Client: What chemical problem does this site on the DUF1877 domain-containing protein pose?

Consultant: Much of it is loop, rich in proline and leucine, with scattered aromatic and charged groups. A binder must cover the nonpolar patches while accommodating their polar neighbours. The structures here are modelled, so every binding effect is a prediction.

Client: The target sequence is: MSIYFRLRAVPPPALRNSAAWLQRLFEDEWDAVRDRVSRHREEVLDGGYLDHELLYAGGPPHDVARGPHAQVVLGGRPVWHPDPLQPPFLLLSPVCTARVATHLTTADFDALWERARAPLTLGAERTEPETRAKLAETHRSLTAFYTTAARHGDAVVKWLVPERSARHGAARTPERDERSGVVGTIE

The starting minibinder, our first template, is: RRRLRDIITYLLIIIAVRAWRNGDPDAIEEQKKLKSKFESISDDDDDDDLDEIYEELIELYEEVRR

The two are predicted to dock like this:
Amino acid sequence: MSIYFRLRAVPPPALRNSAAWLQRLFEDEWDAVRDRVSRHREEVLDGGYLDHELLYAGGPPHDVARGPHAQVVLGGRPVWHPDPLQPPFLLLSPVCTARVATHLTTADFDALWERARAPLTLGAERTEPETRAKLAETHRSLTAFYTTAARHGDAVVKWLVPERSARHGAARTPERDERSGVVGTIE
Amino acid sequence: RRRLRDIITYLLIIIAVRAWRNGDPDAIEEQKKLKSKFESISDDDDDDDLDEIYEELIELYEEVRR
């Protein structure tokens, strides 16, 4: 099963804090959600999202200082899913989103890579240049995503989504929208 | 103290993500127990309780990252 880490920029007045609303935000029928929030942008990380977390956070979670570098991937305010077998949603306030955008635009990718190179390549099957190239490409797209979100004053919502099919998800055509809620403050 | 709560929250997130990725129901259940413990600590604050949860979360993190 492929796992994707999705980030979506949401205007704060449209954001809801219920797991049901947040889950709907990430469903394949995005057009219906986009109409409700009037605008959104999305970034998607593949199964390597933990490599990107290590790149930015710089260490294990208990050693990482609180700050925008720890909020690029897995940081944010958790909204816990009612099903404990599901990961939490992660929310960044517009202020935190802007701080992450500034961090990414001022970051020295070569310095980030040199710090993360040893732990990311230990025992890995990928070559070091392949790993670096993938991280650099994703760094550029995350920077563009966060910069755009910050320019619009958006919050960012993140969720790990299991993808059952790479080509056509098994999204049901007949369905009801039963989601609601408003998201609280994000640190 | 606020900083310790932020670190605990971040550990809970990372452990949940790794346990979910690993398909590890025992780790998911233990993370849920520690999350409930953390949420039950009152604002009048027992720093020893937070430190205990933190140490248990460190041990769980080391288990799920392997």
């Amino acid at each position: 099963m492929s796992i994707y880490f999705r980030l979506r920029a949401v205007p704060p007045p449209a954001l809801r804090n219920s797991a049901a609303w947040l889950q709907r935000l990430f469903e394949d029928e995005w057009d219906a959600v986009r109409d409700r929030v009037s605008r959104h942008r999305e970034e998607v990380l593949d199964g390597g999202y933990l490599d990107h977390e290590l790149l930015y956070a710089g260490g294990p979670p208990h050693d990482v200082a609180r700050g925008p570098h720890a909020q690029v991937v897995l940081g944010g305010r958790p909204v816990w899913h009612p099903d404990p077998l599901q990961p939490p949603f992660l929310l960044l306030s517009p202020v935190c989103t802007a701080r992450v955008a500034t961090h990414l635009t001022t970051a020295d990718f070569d310095a980030l890579w040199e710090r993360a190179r040893a732990p990311l390549t230990l025992g890995a099957e990928r070559t070091e240049p392949e790993t670096r190239a993938k991280l650099a490409e994703t760094h550029r797209s995350l920077t563009a995503f966060y910069t755009t979100a910050a320019r619009h004053g958006d919050a960012v919502v993140k969720w790990l989504v299991p993808e059952r099919s790479a080509r056509h998800g098994a999204a049901r055509t007949p369905e009801r929208d039963e989601r609601s809620g408003v998201v609280g403050t994000i640190e | 103290r606020r900083r310790l709560r932020d670190i605990i929250t971040y550990l809970l997130i990372i452990i949940a993500v790794r346990a979910w990725r690993n398909g590890d129901p025992d780790a998911i259940e233990e993370q849920k127990k520690l999350k409930s413990k953390f949420e039950s600590i009152s604002d009048d604050d027992d720093d020893d309780d937070l430190d205990e949860i933190y140490e248990e979360l460190i041990e769980l993190y080391e288990e799920v990252r392997r």

Where does a variant with methionine in place of binder Trp20 stand?

Consultant: Behind the template, as predicted. Trp20, in the first helix, rests against target Ile3, Gln86, Pro87, Leu160 and Pro162 and hydrogen-bonds to the Leu85 backbone. The variant has no reliable placement, perhaps because methionine offers neither a broad ring nor a side-chain donor. Trp20 stays.

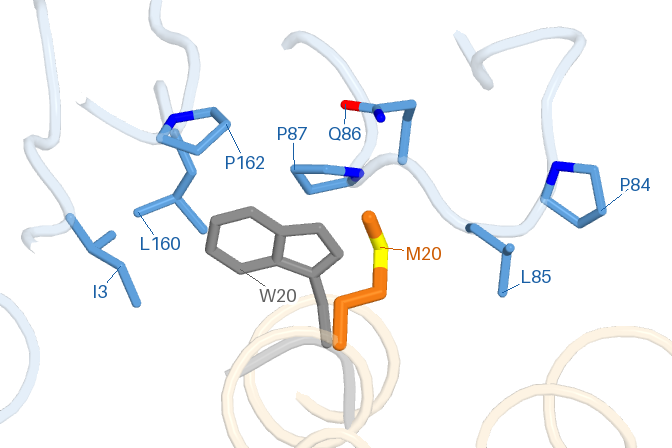
Methionine in place of Trp20, overlaid on the earlier pose near target Ile3, Pro87 and Leu160, with the old side chain gray, the new orange and target residues blue. In every panel, a dashed line is a polar contact in that particular model; the text goes by what most predictions agree on, which may be fewer bonds.

Client: Weaker or stronger with proline in place of binder Glu62?

Consultant: Predicted weaker, so it is dropped. Glu62 makes no consistent contact with the target, yet the variant's position becomes uncertain. Proline lacks a backbone NH and may distort the third helix, where the neighbouring Tyr61 touches target Pro61.

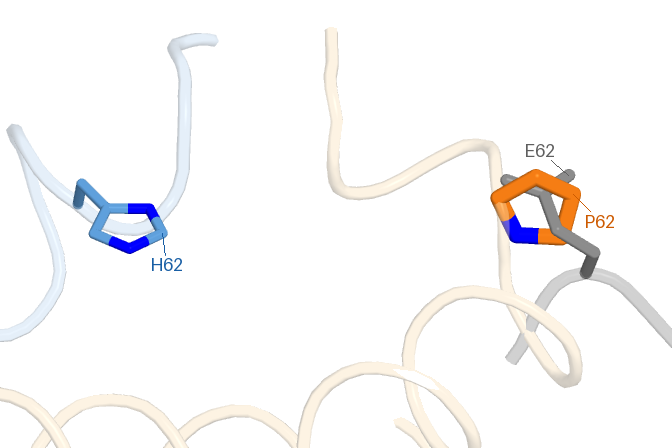
Proline in place of Glu62, near target His62.

Client: Does proline in place of binder Leu12, with lysine in place of Glu39, compromise binding?

Consultant: Yes, in the prediction, and neither is kept. Leu12 lies against target Trp80, which Glu39 in the second helix only grazes. No dependable arrangement emerges. Proline could disrupt the first helix, but the charge reversal may also contribute.

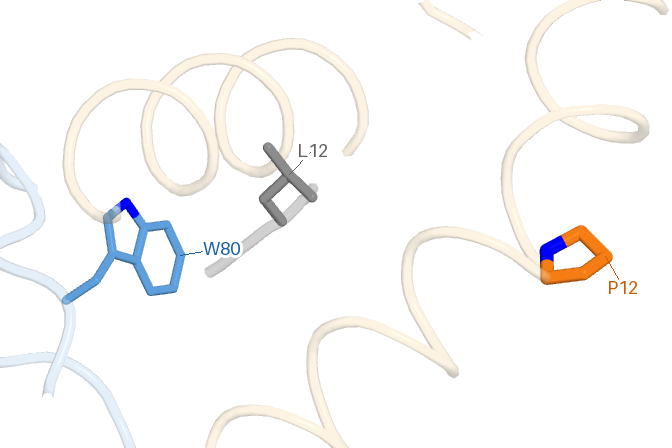
Proline in place of Leu12, overlaid on the earlier pose beside target Trp80.

Client: What is your estimate for lysine in place of binder Arg3, with isoleucine in place of Leu12?

Consultant: They weaken binding, by this estimate, and leave the docking uncertain. Arg3 sits near the like charge of target Arg66, and lysine remains positive. Isoleucine branches nearer the backbone and might fit target Trp80 less well. Neither is isolated, and the template stands.

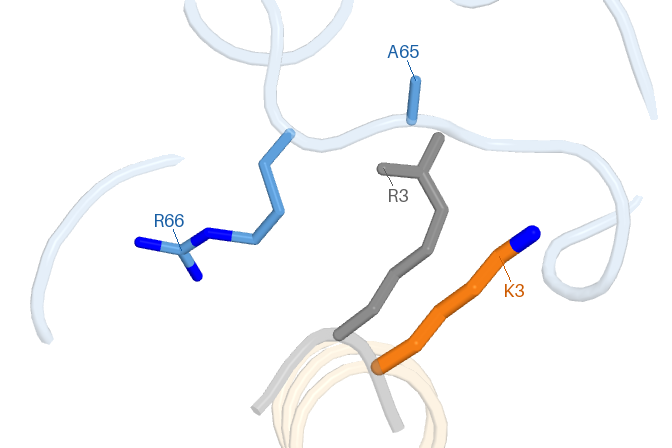
Lysine in place of Arg3, near target Ala65 and Arg66.

Client: Is arginine in place of binder Lys35 favourable?

Consultant: Yes, strongly favourable in the model, and it enters the template. Both side chains reach from the second helix to target Trp80, so the contacts alone don't explain the gain. Arginine's flat, charged end may lie better against the indole ring.

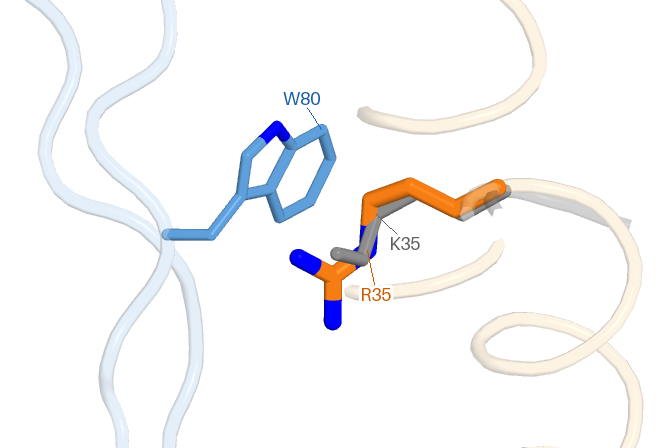
Arginine in place of Lys35, beside target Trp80.

Client: Would arginine in place of binder Tyr10, with tyrosine in place of Trp20, make the binder better?

Consultant: Probably, yes: predicted binding improves, and both carry forward. Tyr10 hydrogen-bonds to target Glu53 and touches Val64, whereas arginine bonds to the backbone of target Pro61 and Val64. Tyr20 keeps a ring against target Ile3, Pro87, Leu160 and Pro162, but gives up Gln86 and the Leu85 bond. Binder Ile7 and Tyr61 also gain contact with target His62. The credit belongs to the pair.

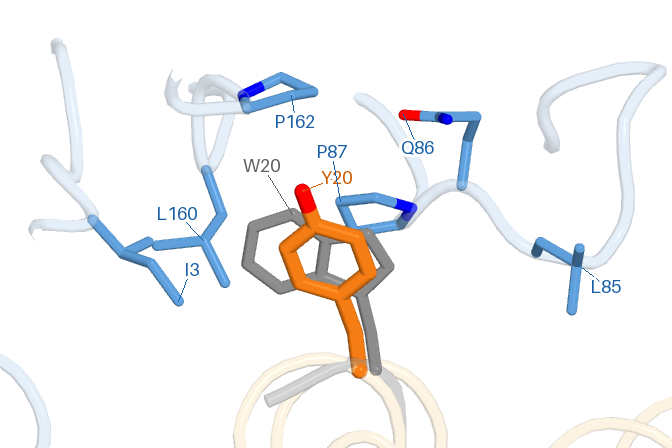
Tyrosine in place of Trp20, near target Ile3, Pro87, Leu160 and Pro162.

Client: Where does tryptophan in place of binder Leu12, with valine in place of Arg35, leave us?

Consultant: Far behind the template in predicted binding, so both are discarded. Each still touches target Trp80, with Trp12 also reaching Gln86, Pro87 and Pro88, and Valine at 35 reaching Pro84. But the binder shifts. Its Asp6 loses a salt bridge to target Arg66, and its Arg10 trades its backbone bonds for target Glu53 and Ala70. The larger ring may displace the helix, or the loss of arginine may dominate.

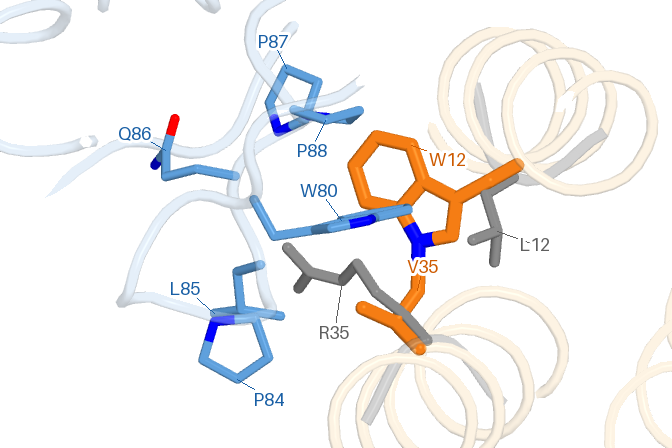
Tryptophan in place of Leu12 and valine in place of Arg35 near target Trp80, Pro84 and Pro88, with the old binder overlaid on the new pose.

Client: Weaker or stronger with valine in place of binder Ile7?

Consultant: Neither; predicted binding is about the same. Both touch target His62 from the first helix, suggesting that isoleucine's extra carbon adds little. The template keeps Ile7.

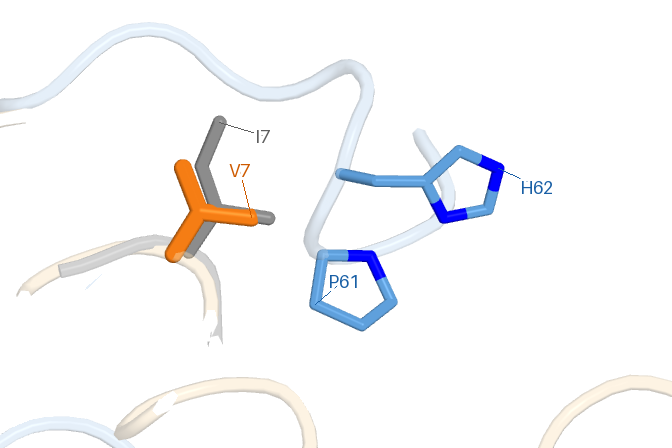
Valine in place of Ile7, near target Pro61 and His62.

Client: Does lysine in place of binder Tyr61 compromise binding?

Consultant: Yes, the model says so, and tyrosine stays. Its ring covers target Pro60, Pro61 and His62, while lysine reaches only Pro61, probably a poorer cover for this loop. Binder Arg10 also changes partners, and Arg18 leaves target Leu50.

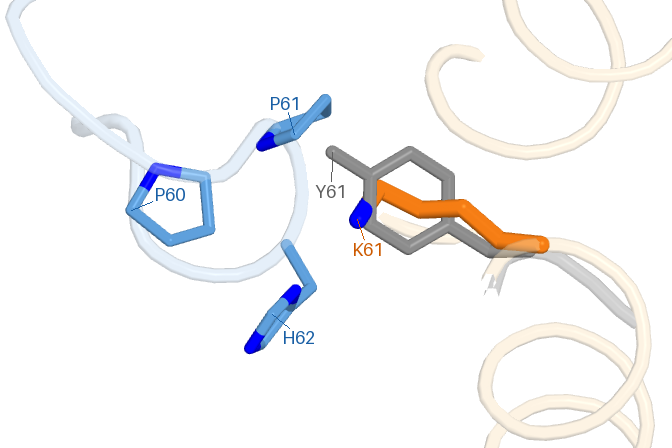
Lysine in place of Tyr61, near target Pro60, Pro61 and His62.

Client: How do you rate tyrosine in place of binder Arg10, with alanine in place of Arg18?

Consultant: They weaken binding greatly, by this estimate, and are set aside. Tyr10 bonds to target Glu53 and touches Pro61, Val64 and Leu74, but lacks arginine's backbone bonds. Alanine loses Arg18's contact with target Leu50, and binder Tyr61 leaves target His62. Either replacement could be responsible.

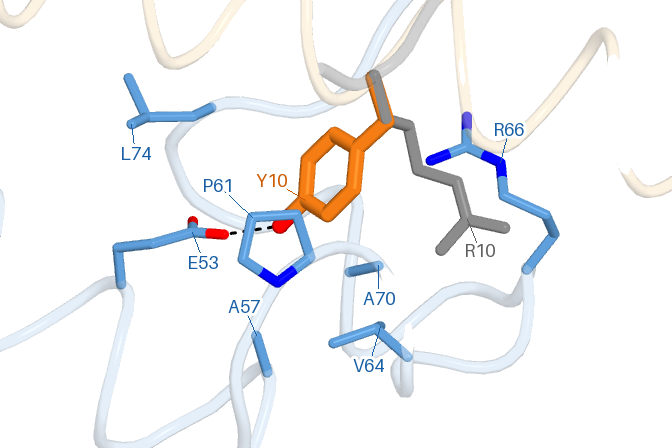
Tyrosine in place of Arg10, near target Glu53, Pro61, Val64 and Leu74.

Client: Is phenylalanine in place of binder Tyr61 favourable?

Consultant: No, it is predicted to be very unfavourable, and is not kept. The ring retains target Pro60 and Pro61 but loses His62. The binder moves, and its Asp6 loses the salt bridge to target Arg66. Tyrosine's hydroxyl apparently helps seat it, though no hydrogen bond is evident. The contacts don't readily explain a larger loss than with lysine.

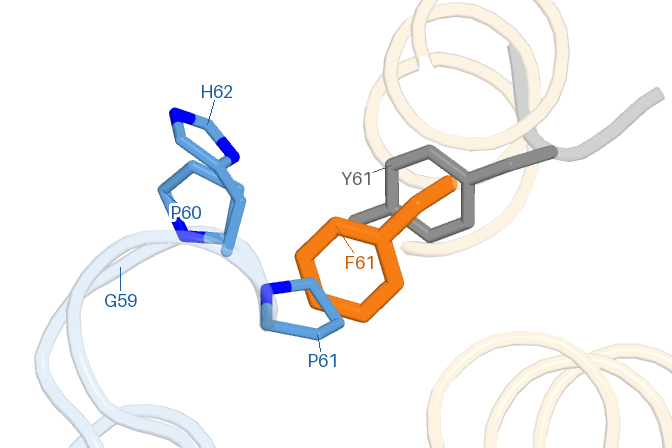
Phenylalanine in place of Tyr61, near target Pro60, Pro61 and His62.

Client: Would serine in place of binder Ile13, with histidine in place of Tyr61, make the binder better?

Consultant: Probably not; the prediction is far worse, and the template stands. Ile13 nestles against target Pro78, Trp80 and Leu90, which small, polar serine merely brushes. Histidine holds only target Pro61, losing Pro60 and His62. Both losses of coverage plausibly matter.

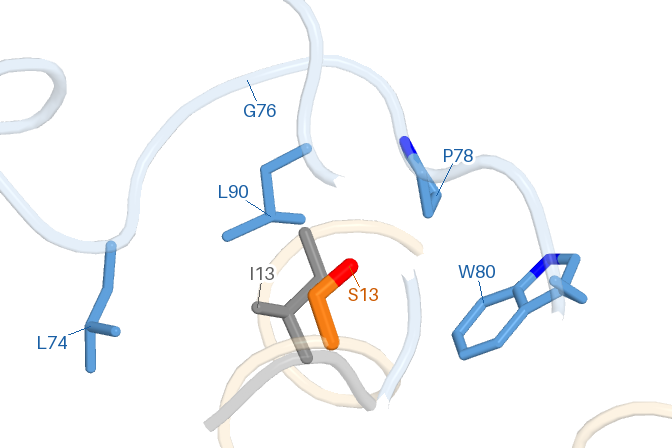
Serine in place of Ile13, near target Pro78, Trp80 and Leu90.

Client: Where does leucine in place of binder Ile14, with isoleucine in place of Arg21, stand?

Consultant: About level with the template in the model, so neither is adopted. Leucine preserves the contacts with target Pro61 and Leu74. Position 21, late in the first helix, switches from target Leu50 to Tyr49, while binder Val17 leaves Tyr49 and Arg18 leaves Leu50. Gains and losses may cancel.

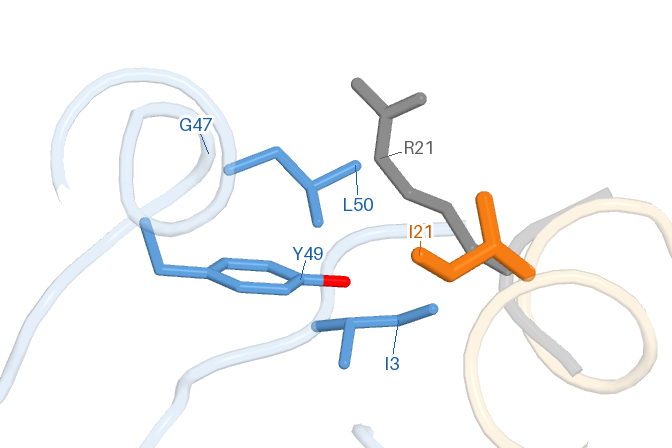
Isoleucine in place of Arg21, near target Tyr49 and Leu50.

Client: Weaker or stronger with histidine in place of binder Arg21?

Consultant: Predicted stronger, and it joins the template. Where arginine touches target Leu50, histidine lies against Tyr49 and hydrogen-bonds to it. That bond, which isoleucine cannot supply, may explain the gain. Binder Arg10 also forms a salt bridge with target Glu53, but does so in weaker variants too.

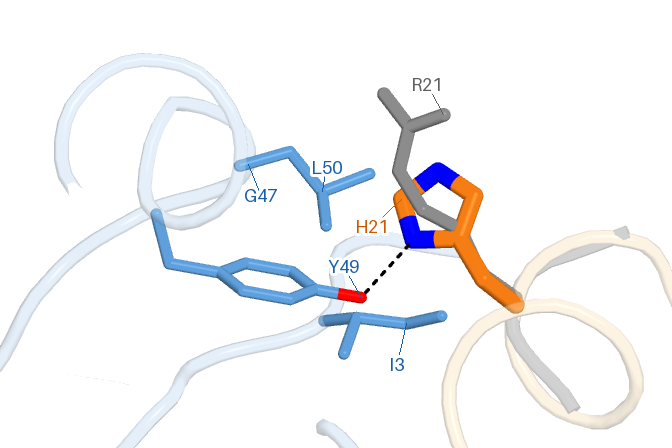
Histidine in place of Arg21, near target Tyr49 and Leu50.

Client: Does glutamine in place of binder Ile14, with isoleucine in place of Val17, compromise binding?

Consultant: No, it's a predicted improvement, and both are kept. Glutamine retains target Pro61 and Leu74 and adds a hydrogen bond to Glu53, which loses its salt bridge with binder Arg10. Ile17 keeps valine's contacts with target Tyr49 and Leu74 and extends to Leu160. Polar pairing and fuller packing could each help, but this round cannot separate them.

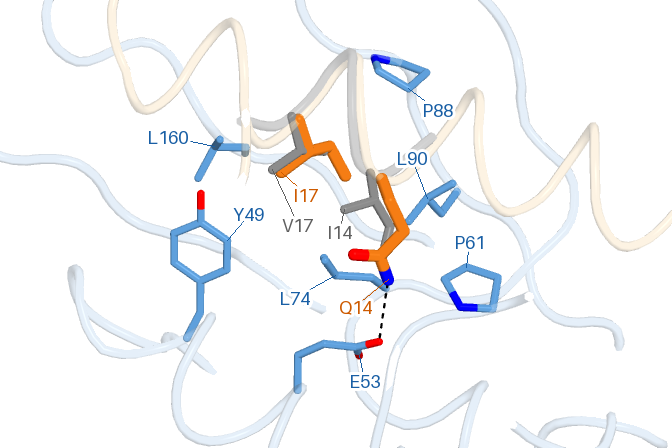
Glutamine in place of Ile14 and isoleucine in place of Val17, near target Tyr49, Glu53, Leu74 and Leu160.

Client: Which design is best overall?

Consultant: That one, carrying Arg10, Gln14, Ile17, Tyr20, His21 and Arg35. It is predicted to bind far better than the start, with a confidently modelled interface.

Its sequence is: RRRLRDIITRLLIQIAIRAYHNGDPDAIEEQKKLRSKFESISDDDDDDDLDEIYEELIELYEEVRR

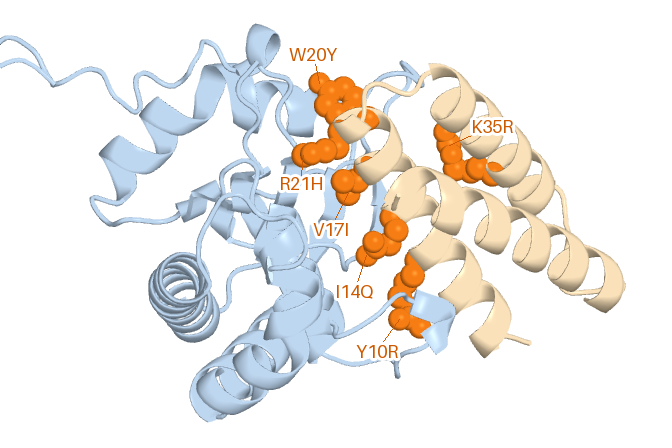
The final complex, with the target pale blue, the binder pale orange and side chains that differ from the start as orange spheres.

Client: What does this target want from a binder?

Consultant: The predictions favor a first helix with nonpolar side chains at 12, 13 and 17, facing target Trp80, Pro78 and Leu90, and Leu74 and Leu160 respectively, plus an aromatic ring at 20 against target Pro87 and Pro162. Single replacements give the clearest support to binder Arg35 against target Trp80, His21 bonding to target Tyr49, and Tyr61 over the target's Pro60 to His62 loop. Arg10 and Gln14 appear to suit the polar groups around target Pro61 and Glu53, though each arrives with a partner. Binder position 7 tolerates a smaller side chain.

The predictions argue against proline within the helices, methionine at binder position 20, and lysine or phenylalanine at 61. On paired evidence only, they also discourage replacing Leu12 or trimming the side chains at 13, 18 and 35.